Designing a minibinder against an Aspergillus Bys1 family protein

The target is a Bys1 family protein from the fungus Aspergillus, or possibly one domain of it.

Target sequence: MHLNFASLLAITSALATPFALGAAVPARMTNMKDHKIMQMPPNETIQLGRAVVDNHCPMSIYLWSVGQNISSETVLHPGMEYYEVFRRDPKTGGIAIKITTVPDGLYTSAPQTIFAYNLVNDTVWYDLSDVFGDPFEGDSVSLIPSEPVIHWDEGIPPSGSQVRMLNDATTDLVLILCAGRDEEIYA

The site is a set of strands and neighbouring loops, which the 63-residue binder meets mainly through its second and third helices.

Starting binder: DDDLSDEEIDEMADELLKEFGDFKDEEEKEDFKELLKKGFKSGKATKESVKEFFQWRAQIYQI

Structure prediction before any mutation:
């Protein structure tokens, strides 16, 4: 998802400082004056959320959005985020965002974290797992919102199921890599 | 039969776990079973949507 790099930069820049993380305080969209903007069509109020990968690590990570087809590699630099709007694969329904800490890691069987989701109507089934090792061992990994909470305090899958169900597909799912270490690194 | 009985939901969950089970241990299996039952009771999950998720999830390790 190479387009996400450009969008990610624009979103973070627009939201990072005076945006206070993020709302749209849109200078160019200062025309929020009209009733038309506030009149949301009832049948058009549904807007799908996004699967987001937020890199708080001090190193780049590498990811692929995988369904029936495999995306090109995305290089996600420290402090940047990748996103995609929830989608259904035309053949299988489901998507996996596969993440490594080395370039080309998908094809070299590097340790890999997999953020898998399946959008069904207004619900998203999702899962977080590791294969071939634990690429974020030693760092925290969080997936929010999640109930029960998905927080891998040492970057290793804990006991029990990491499969969850998001009841509202208009909500973003955010995978935060190195969730607990970024403050210490940047402080 | 206004709602599926707890026994019917339990059997549906067990059937799916048996067909698609690839769990590290019994704790993972039981946690997922509880999630399936919750999804079936709320109407947010169906046998078809769960089968689809598992079938796809199984394929990602082969790609």
């Amino acid at each position: 998802m190479h387009l996400n790099f450009a969008s990610l930069l624009a979103i973070t820049s627009a939201l990072a400082t005076p945006f206070a993380l993020g709302a749209a305080v849109p200078a160019r969209m200062t025309n929020m004056k009209d009733h038309k903007i506030m009149q949301m069509p009832p049948n058009e109020t549904i807007q799908l959320g996004r699967a987001v990968v937020d890199n708080h690590c001090p190193m780049s990570i590498y990811l692929w959005s995988v369904g029936q087809n495999i995306s090109s590699e995305t290089v996600l630099h420290p402090g940047m985020e990748y996103y995609e709007v929830f989608r259904r694969d035309p053949k299988t329904g489901g998507i996996a965002i596969k993440i490594t800490t080395v370039p080309d890691g998908l094809y070299t069987s590097a340790p890999q974290t997999i953020f898998a989701y399946n959008l069904v109507n207004d619900t998203v089934w999702y899962d977080l797992s590791d294969v071939f090792g634990d690429p974020f061992e030693g760092d925290s990994v969080s997936l929010i919102p999640s109930e029960p909470v998905i927080h891998w305090d040492e970057g290793i899958p804990p006991s029990g199921s990491q499969v969850r169900m998001l009841n509202d597909a208009t909500t973003d799912l955010v995978l935060i890599l190195c969730a607990g270490r970024d403050e210490e690194i940047y402080a | 039969d206004d709602d599926l009985s707890d026994e019917e939901i339990d059997e549906m969950a067990d059937e799916l776990l048996k067909e698609f089970g690839d769990f590290k241990d019994e704790e993972e299996k039981e946690d997922f079973k509880e999630l399936l039952k919750k999804g079936f009771k709320s109407g947010k999950a169906t046998k078809e949507s769960v089968k689809e998720f598992f079938q796809w999830r199984a394929q990602i390790y082969q790609i």

All structures and binding outcomes here come from computation, not measurement. Each round mutates the reference, meaning the best design so far, and is compared with it. Residues numbered up to 63 belong to the binder, and higher numbers to the target.

1. Binder Y61, in helix 3, rests on target I114 and V131 and hydrogen-bonds to S129. What does Y61D do? Prediction: it is expected to help, and the variant becomes the reference. D61 keeps only the V131 contact. Fewer contacts do not explain the gain, but the large ring appears dispensable here.

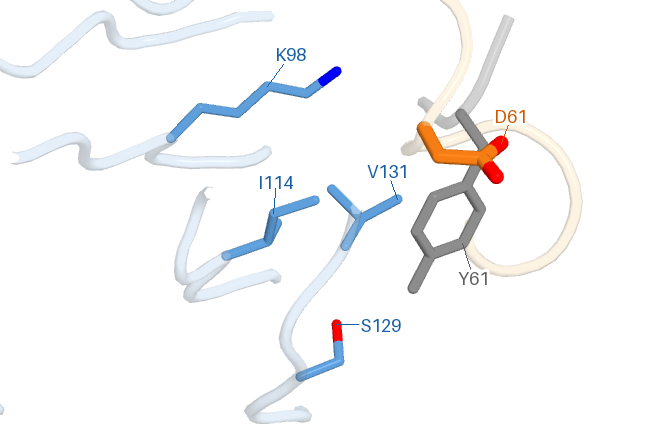
Y61D beside target K98, I114, S129 and V131, with the old side chain gray, the new one orange and target residues blue. Here and below, any dashes link polar atoms that lie close in one sampled model; the discussion ignores those that don't recur across predictions.

2. In helix 2, F32 lies against target V163. How does F32V fare? Prediction: binding is predicted to strengthen, so V32 is carried forward. The valine only grazes S161, but binder F54 now reaches V163, F53 gains Y117, and K44 gains T123. Removing the ring may let neighbouring side chains settle against the target.

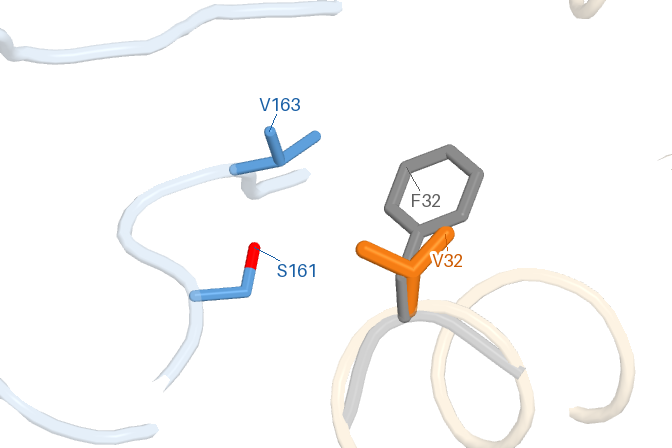
F32V with target S161 and V163.

3. What follows from combining K44E, E52S, W56F and I63M? Loop residue K44 forms a salt bridge with target D122 and touches T123 and M165. In helix 3, E52 pairs with R88 and contacts T92 and N118, while W56 covers T92 and G94 through A96. Terminal I63 brushes I70, K98 and L106. Prediction: the set is predicted to improve binding and joins the reference. E44 hydrogen-bonds to N167, and S52 to R88 and N118. F56 lies on T92, G94, I95 and A116, while M63 reaches V66, G67 and, through a backbone hydrogen bond, K98. Closer fit may outweigh the lost salt bridges, though no single mutation can take the credit.

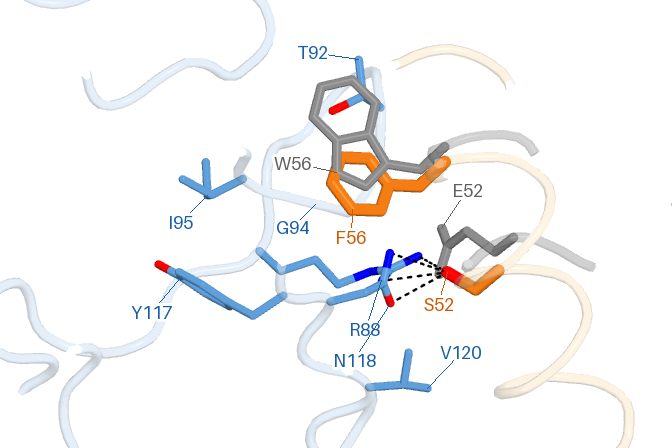
W56F and E52S among target R88, T92, G94, I95, Y117, N118 and V120.

4. Q59, in helix 3, scarcely reaches target T92. Does Q59M change anything? Prediction: binding is expected to stay about the same, and Q59 remains. Methionine settles on T92 as binder F56 loses it, so one contact may simply replace another.

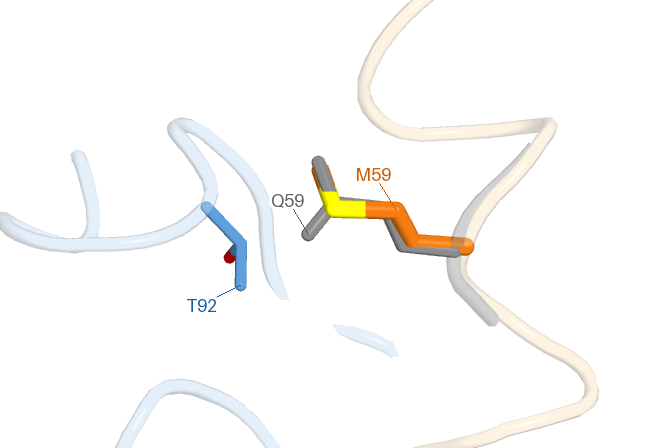
Q59M next to target T92.

5. In helix 2, E27, E28 and D31 line the target's S159–S161 loop, while E44 contacts M165 and N167. What is the effect of E27G, E28G, D31E and E44K? Prediction: they are expected to hurt greatly, and none is kept. K44 regains D122 and E31 retains a hydrogen bond to the S161 backbone, but the glycines make little or no contact. Glycine offers no side chain for packing and tends to destabilize helices, which may account for some of the loss.

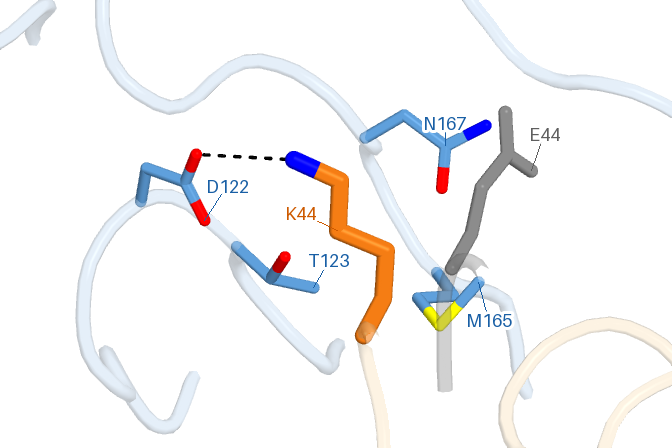
E44K with target D122, T123, M165 and N167.

6. How do K24D, E27V, V32T and F53Y act together? Loop residue K24 skims target P158 and G160, E27 hydrogen-bonds to S159, and V32 grazes S161. F53, in helix 3, sits against N118, W125, Y126 and V163. Prediction: this combination is predicted to weaken binding, so the reference stands. T32 and Y53 form hydrogen bonds to S161 and D127, respectively, but Y53 loses Y126, and D24 and V27 hardly engage the target. The new bonds may not repay the lost packing and the cost of drawing hydroxyls out of water.

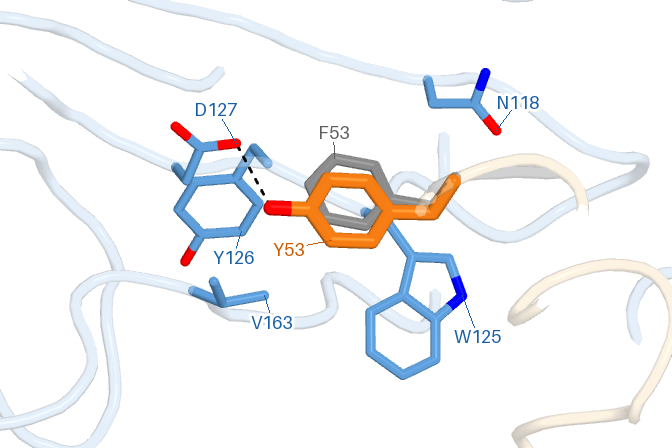
F53Y amid target N118, W125, Y126, D127 and V163.

7. K24 makes only glancing contact with target P158 and G160. What happens with K24W alone? Prediction: it is predicted to impair binding severely and is dropped. Tryptophan hydrogen-bonds to S161 and reaches V163, but packing is lost between binder E27 and G160, D31 and S161, and F56 and T92. The bulky ring may disturb how the binder sits, despite some contacts gained elsewhere.

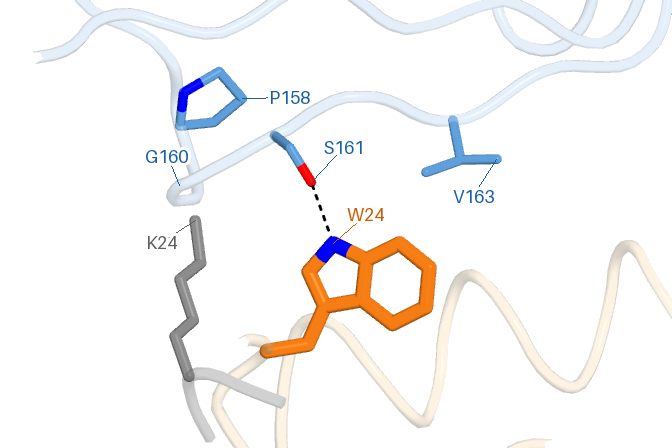
K24W near target P158, G160, S161 and V163.

8. E27 touches target S159 and G160, with a hydrogen bond to the serine. How does E27Q compare? Prediction: little change in binding is expected, and the reference keeps E27. Glutamine contacts only G160, suggesting that neither the charge nor the S159 bond is essential.

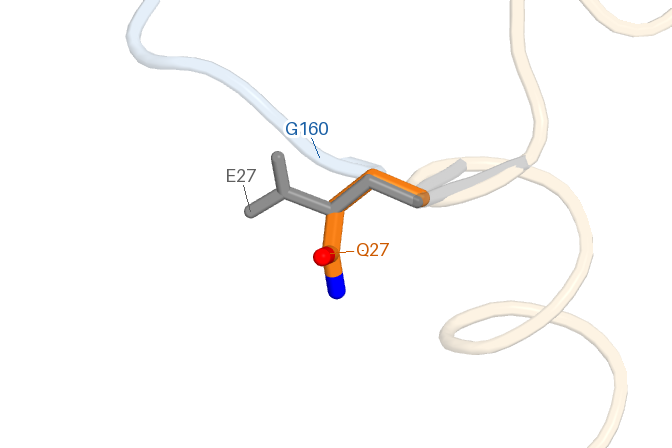
E27Q by target G160, with the old binder laid onto the new pose.

9. What do E28N, L35I, F53L and F56Q do? In helix 2, E28 meets target G160 and S161, and L35 meets W125, V163 and R164. F53 lies by W125 and Y126, and F56 spans T92, G94, I95 and A116. Prediction: binding is predicted to weaken sharply, and the set is discarded. The binder shifts, with N28 making new hydrogen bonds to the loop as E27 lets go. L53 still finds many neighbours, but I35 loses V163 and Q56 keeps only G94 and I95. Smaller or more polar side chains may cover the strands less well than the two rings.

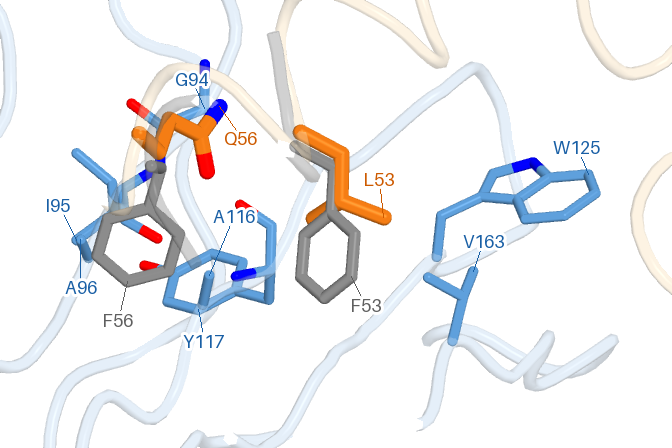
F56Q and F53L with target G94, I95, A96, A116, Y117, W125 and V163, the old binder laid onto the new pose.

10. K24 and E28 border target G160, F53 presses on W125 and its neighbours, and F54 just reaches V163. What comes of K24F, E28V, F53K and F54I? Prediction: they are expected to hurt badly, leaving the reference in place. No reliable binding pose emerges, so new contacts cannot be read. A lysine charge in the largely nonpolar surroundings of position 53 is one plausible cause, and a ring at 24, as in round 7, is another.

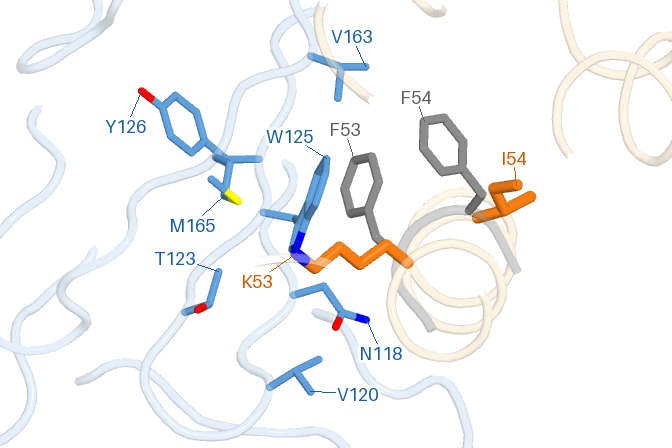
F53K and F54I laid onto the reference pose, with target N118, V120, T123, W125, Y126, V163 and M165.

11. How does the binder respond to E27D, E28D, F53N and I60S? The glutamates contact the target's S159–S161 loop and F53 the W125 patch. I60, in helix 3, rests on A96 and I114, with a backbone hydrogen bond to K98. Prediction: the mutations are predicted to impair binding greatly and are not adopted. The model cannot place this variant with confidence. Small polar residues at 53 and 60 probably remove much of helix 3's hydrophobic grip, though the shorter acids may contribute.

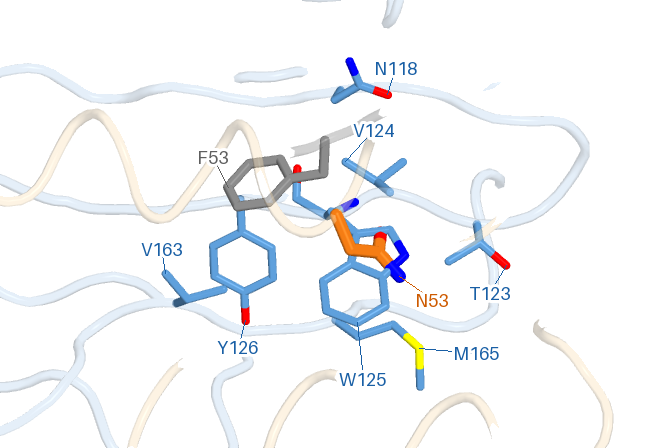
F53N laid onto the reference pose, with target N118, T123, V124, W125, Y126, V163 and M165.

12. E27 bonds to target S159, V32 and Q59 lightly touch S161 and T92, and L35 lies on W125, V163 and R164. What is the result of E27Q, V32L, L35M and Q59I? Prediction: weaker binding is expected, so the reference is retained. Q27 keeps G160, M35 keeps leucine's partners, L32 adds V163, and I59 takes T92 from binder F56. Since E27Q alone is about neutral, suspicion falls on the others. Renewed bulk at 32 would fit round 2, but the contacts do not settle it.

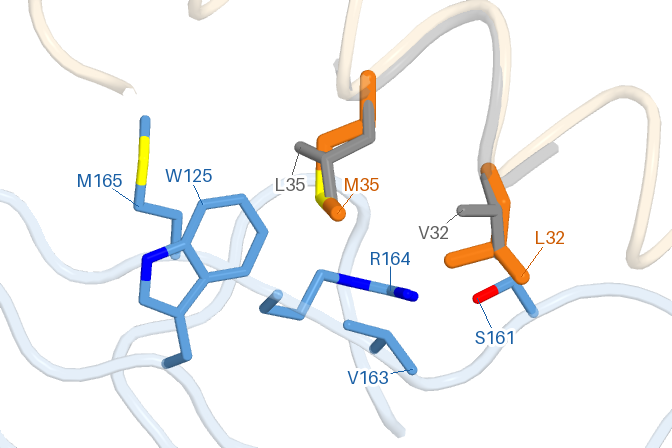
L35M and V32L against target W125, S161, V163, R164 and M165.

13. What about D31S, V32S, S52L and F53I? D31 hydrogen-bonds to the backbone of target S161, which V32 brushes. S52 bonds to R88 and N118, and F53 sits on the W125 patch. Prediction: the group is predicted to weaken binding substantially and is set aside. No trustworthy pose is found. Leucine cannot make serine's side-chain hydrogen bonds and isoleucine lacks a flat ring, so either may matter, as may the helix 2 mutations.

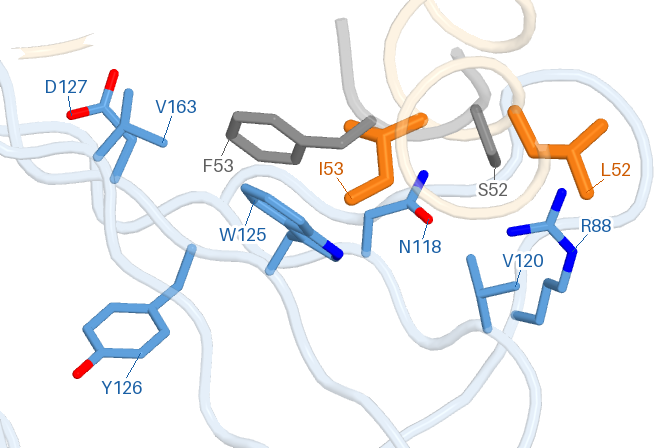
F53I and S52L laid onto the reference pose, with target R88, N118, V120, W125, Y126, D127 and V163.

14. R57, in helix 3, forms a salt bridge with target D127 and touches V163. What does R57K do? Prediction: binding is predicted to be essentially unchanged, and R57 stays. Lysine preserves both interactions, so either long, positive side chain seems to serve.

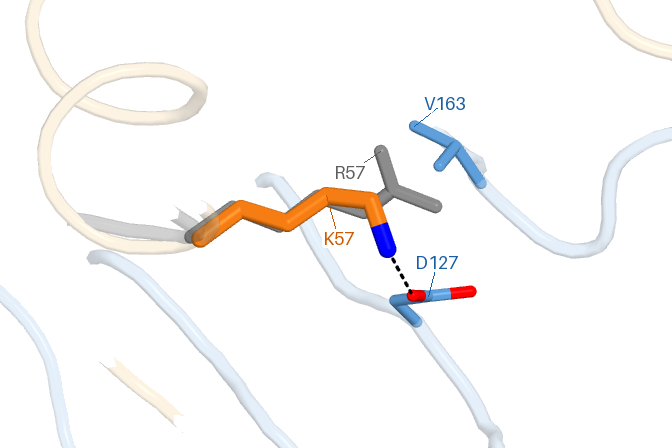
R57K with target D127 and V163.

15. Q55, also in helix 3, has no lasting contact with the target. Does Q55E matter? Prediction: it is expected to make little difference and is not carried forward. E55 makes no steady contact either, which probably explains the tolerance.

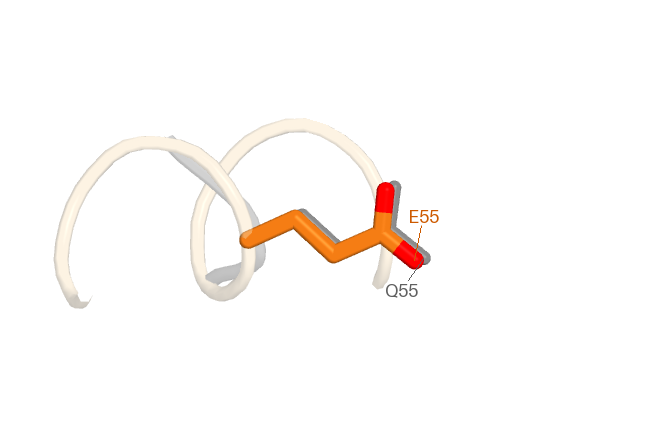
Q55E, with no target residue close enough to be drawn.

The best design overall comes from round 3 and carries F32V, K44E, E52S, W56F, Y61D and I63M. It is predicted to bind far better than the starting design, with a confidently modelled interface.

Final binder: DDDLSDEEIDEMADELLKEFGDFKDEEEKEDVKELLKKGFKSGEATKESVKSFFQFRAQIDQM

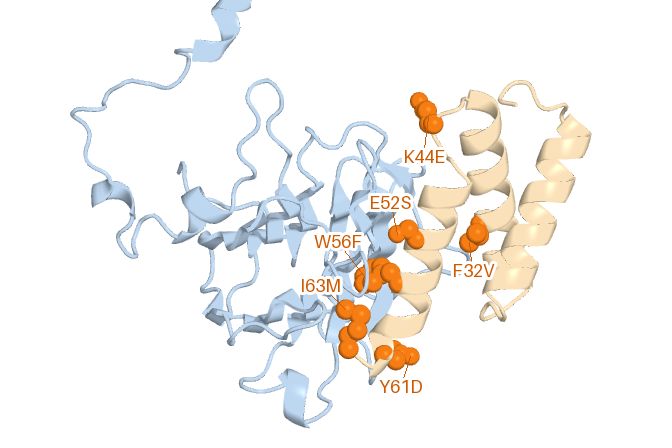
The final complex, with the target pale blue, the binder pale orange and side chains that differ from the start as orange spheres.

The predictions favor a hydrophobic centre, with binder L35, L36, A45, V50 and F53 gathered on target W125, and F56 and I60 covering the strands around I95, A96, I114 and A116. Phenylalanine at 53 looks worth keeping: every variant replacing it is predicted to bind less well, although all carry other mutations too.

Around that centre, they favor a positive residue at 57 facing target D127, and helix-friendly polar residues at 27, 28 and 31 along the S159–S161 loop. E44, S52, F56 and M63 are supported as a group. Valine at 32 and aspartate at 61 are each preferred to the original aromatic residue, while 55 and 59 tolerate the single mutations tried. The predictions argue against tryptophan at 24 and, less directly, against glycines in helix 2 or polar replacements at 53, 56 and 60.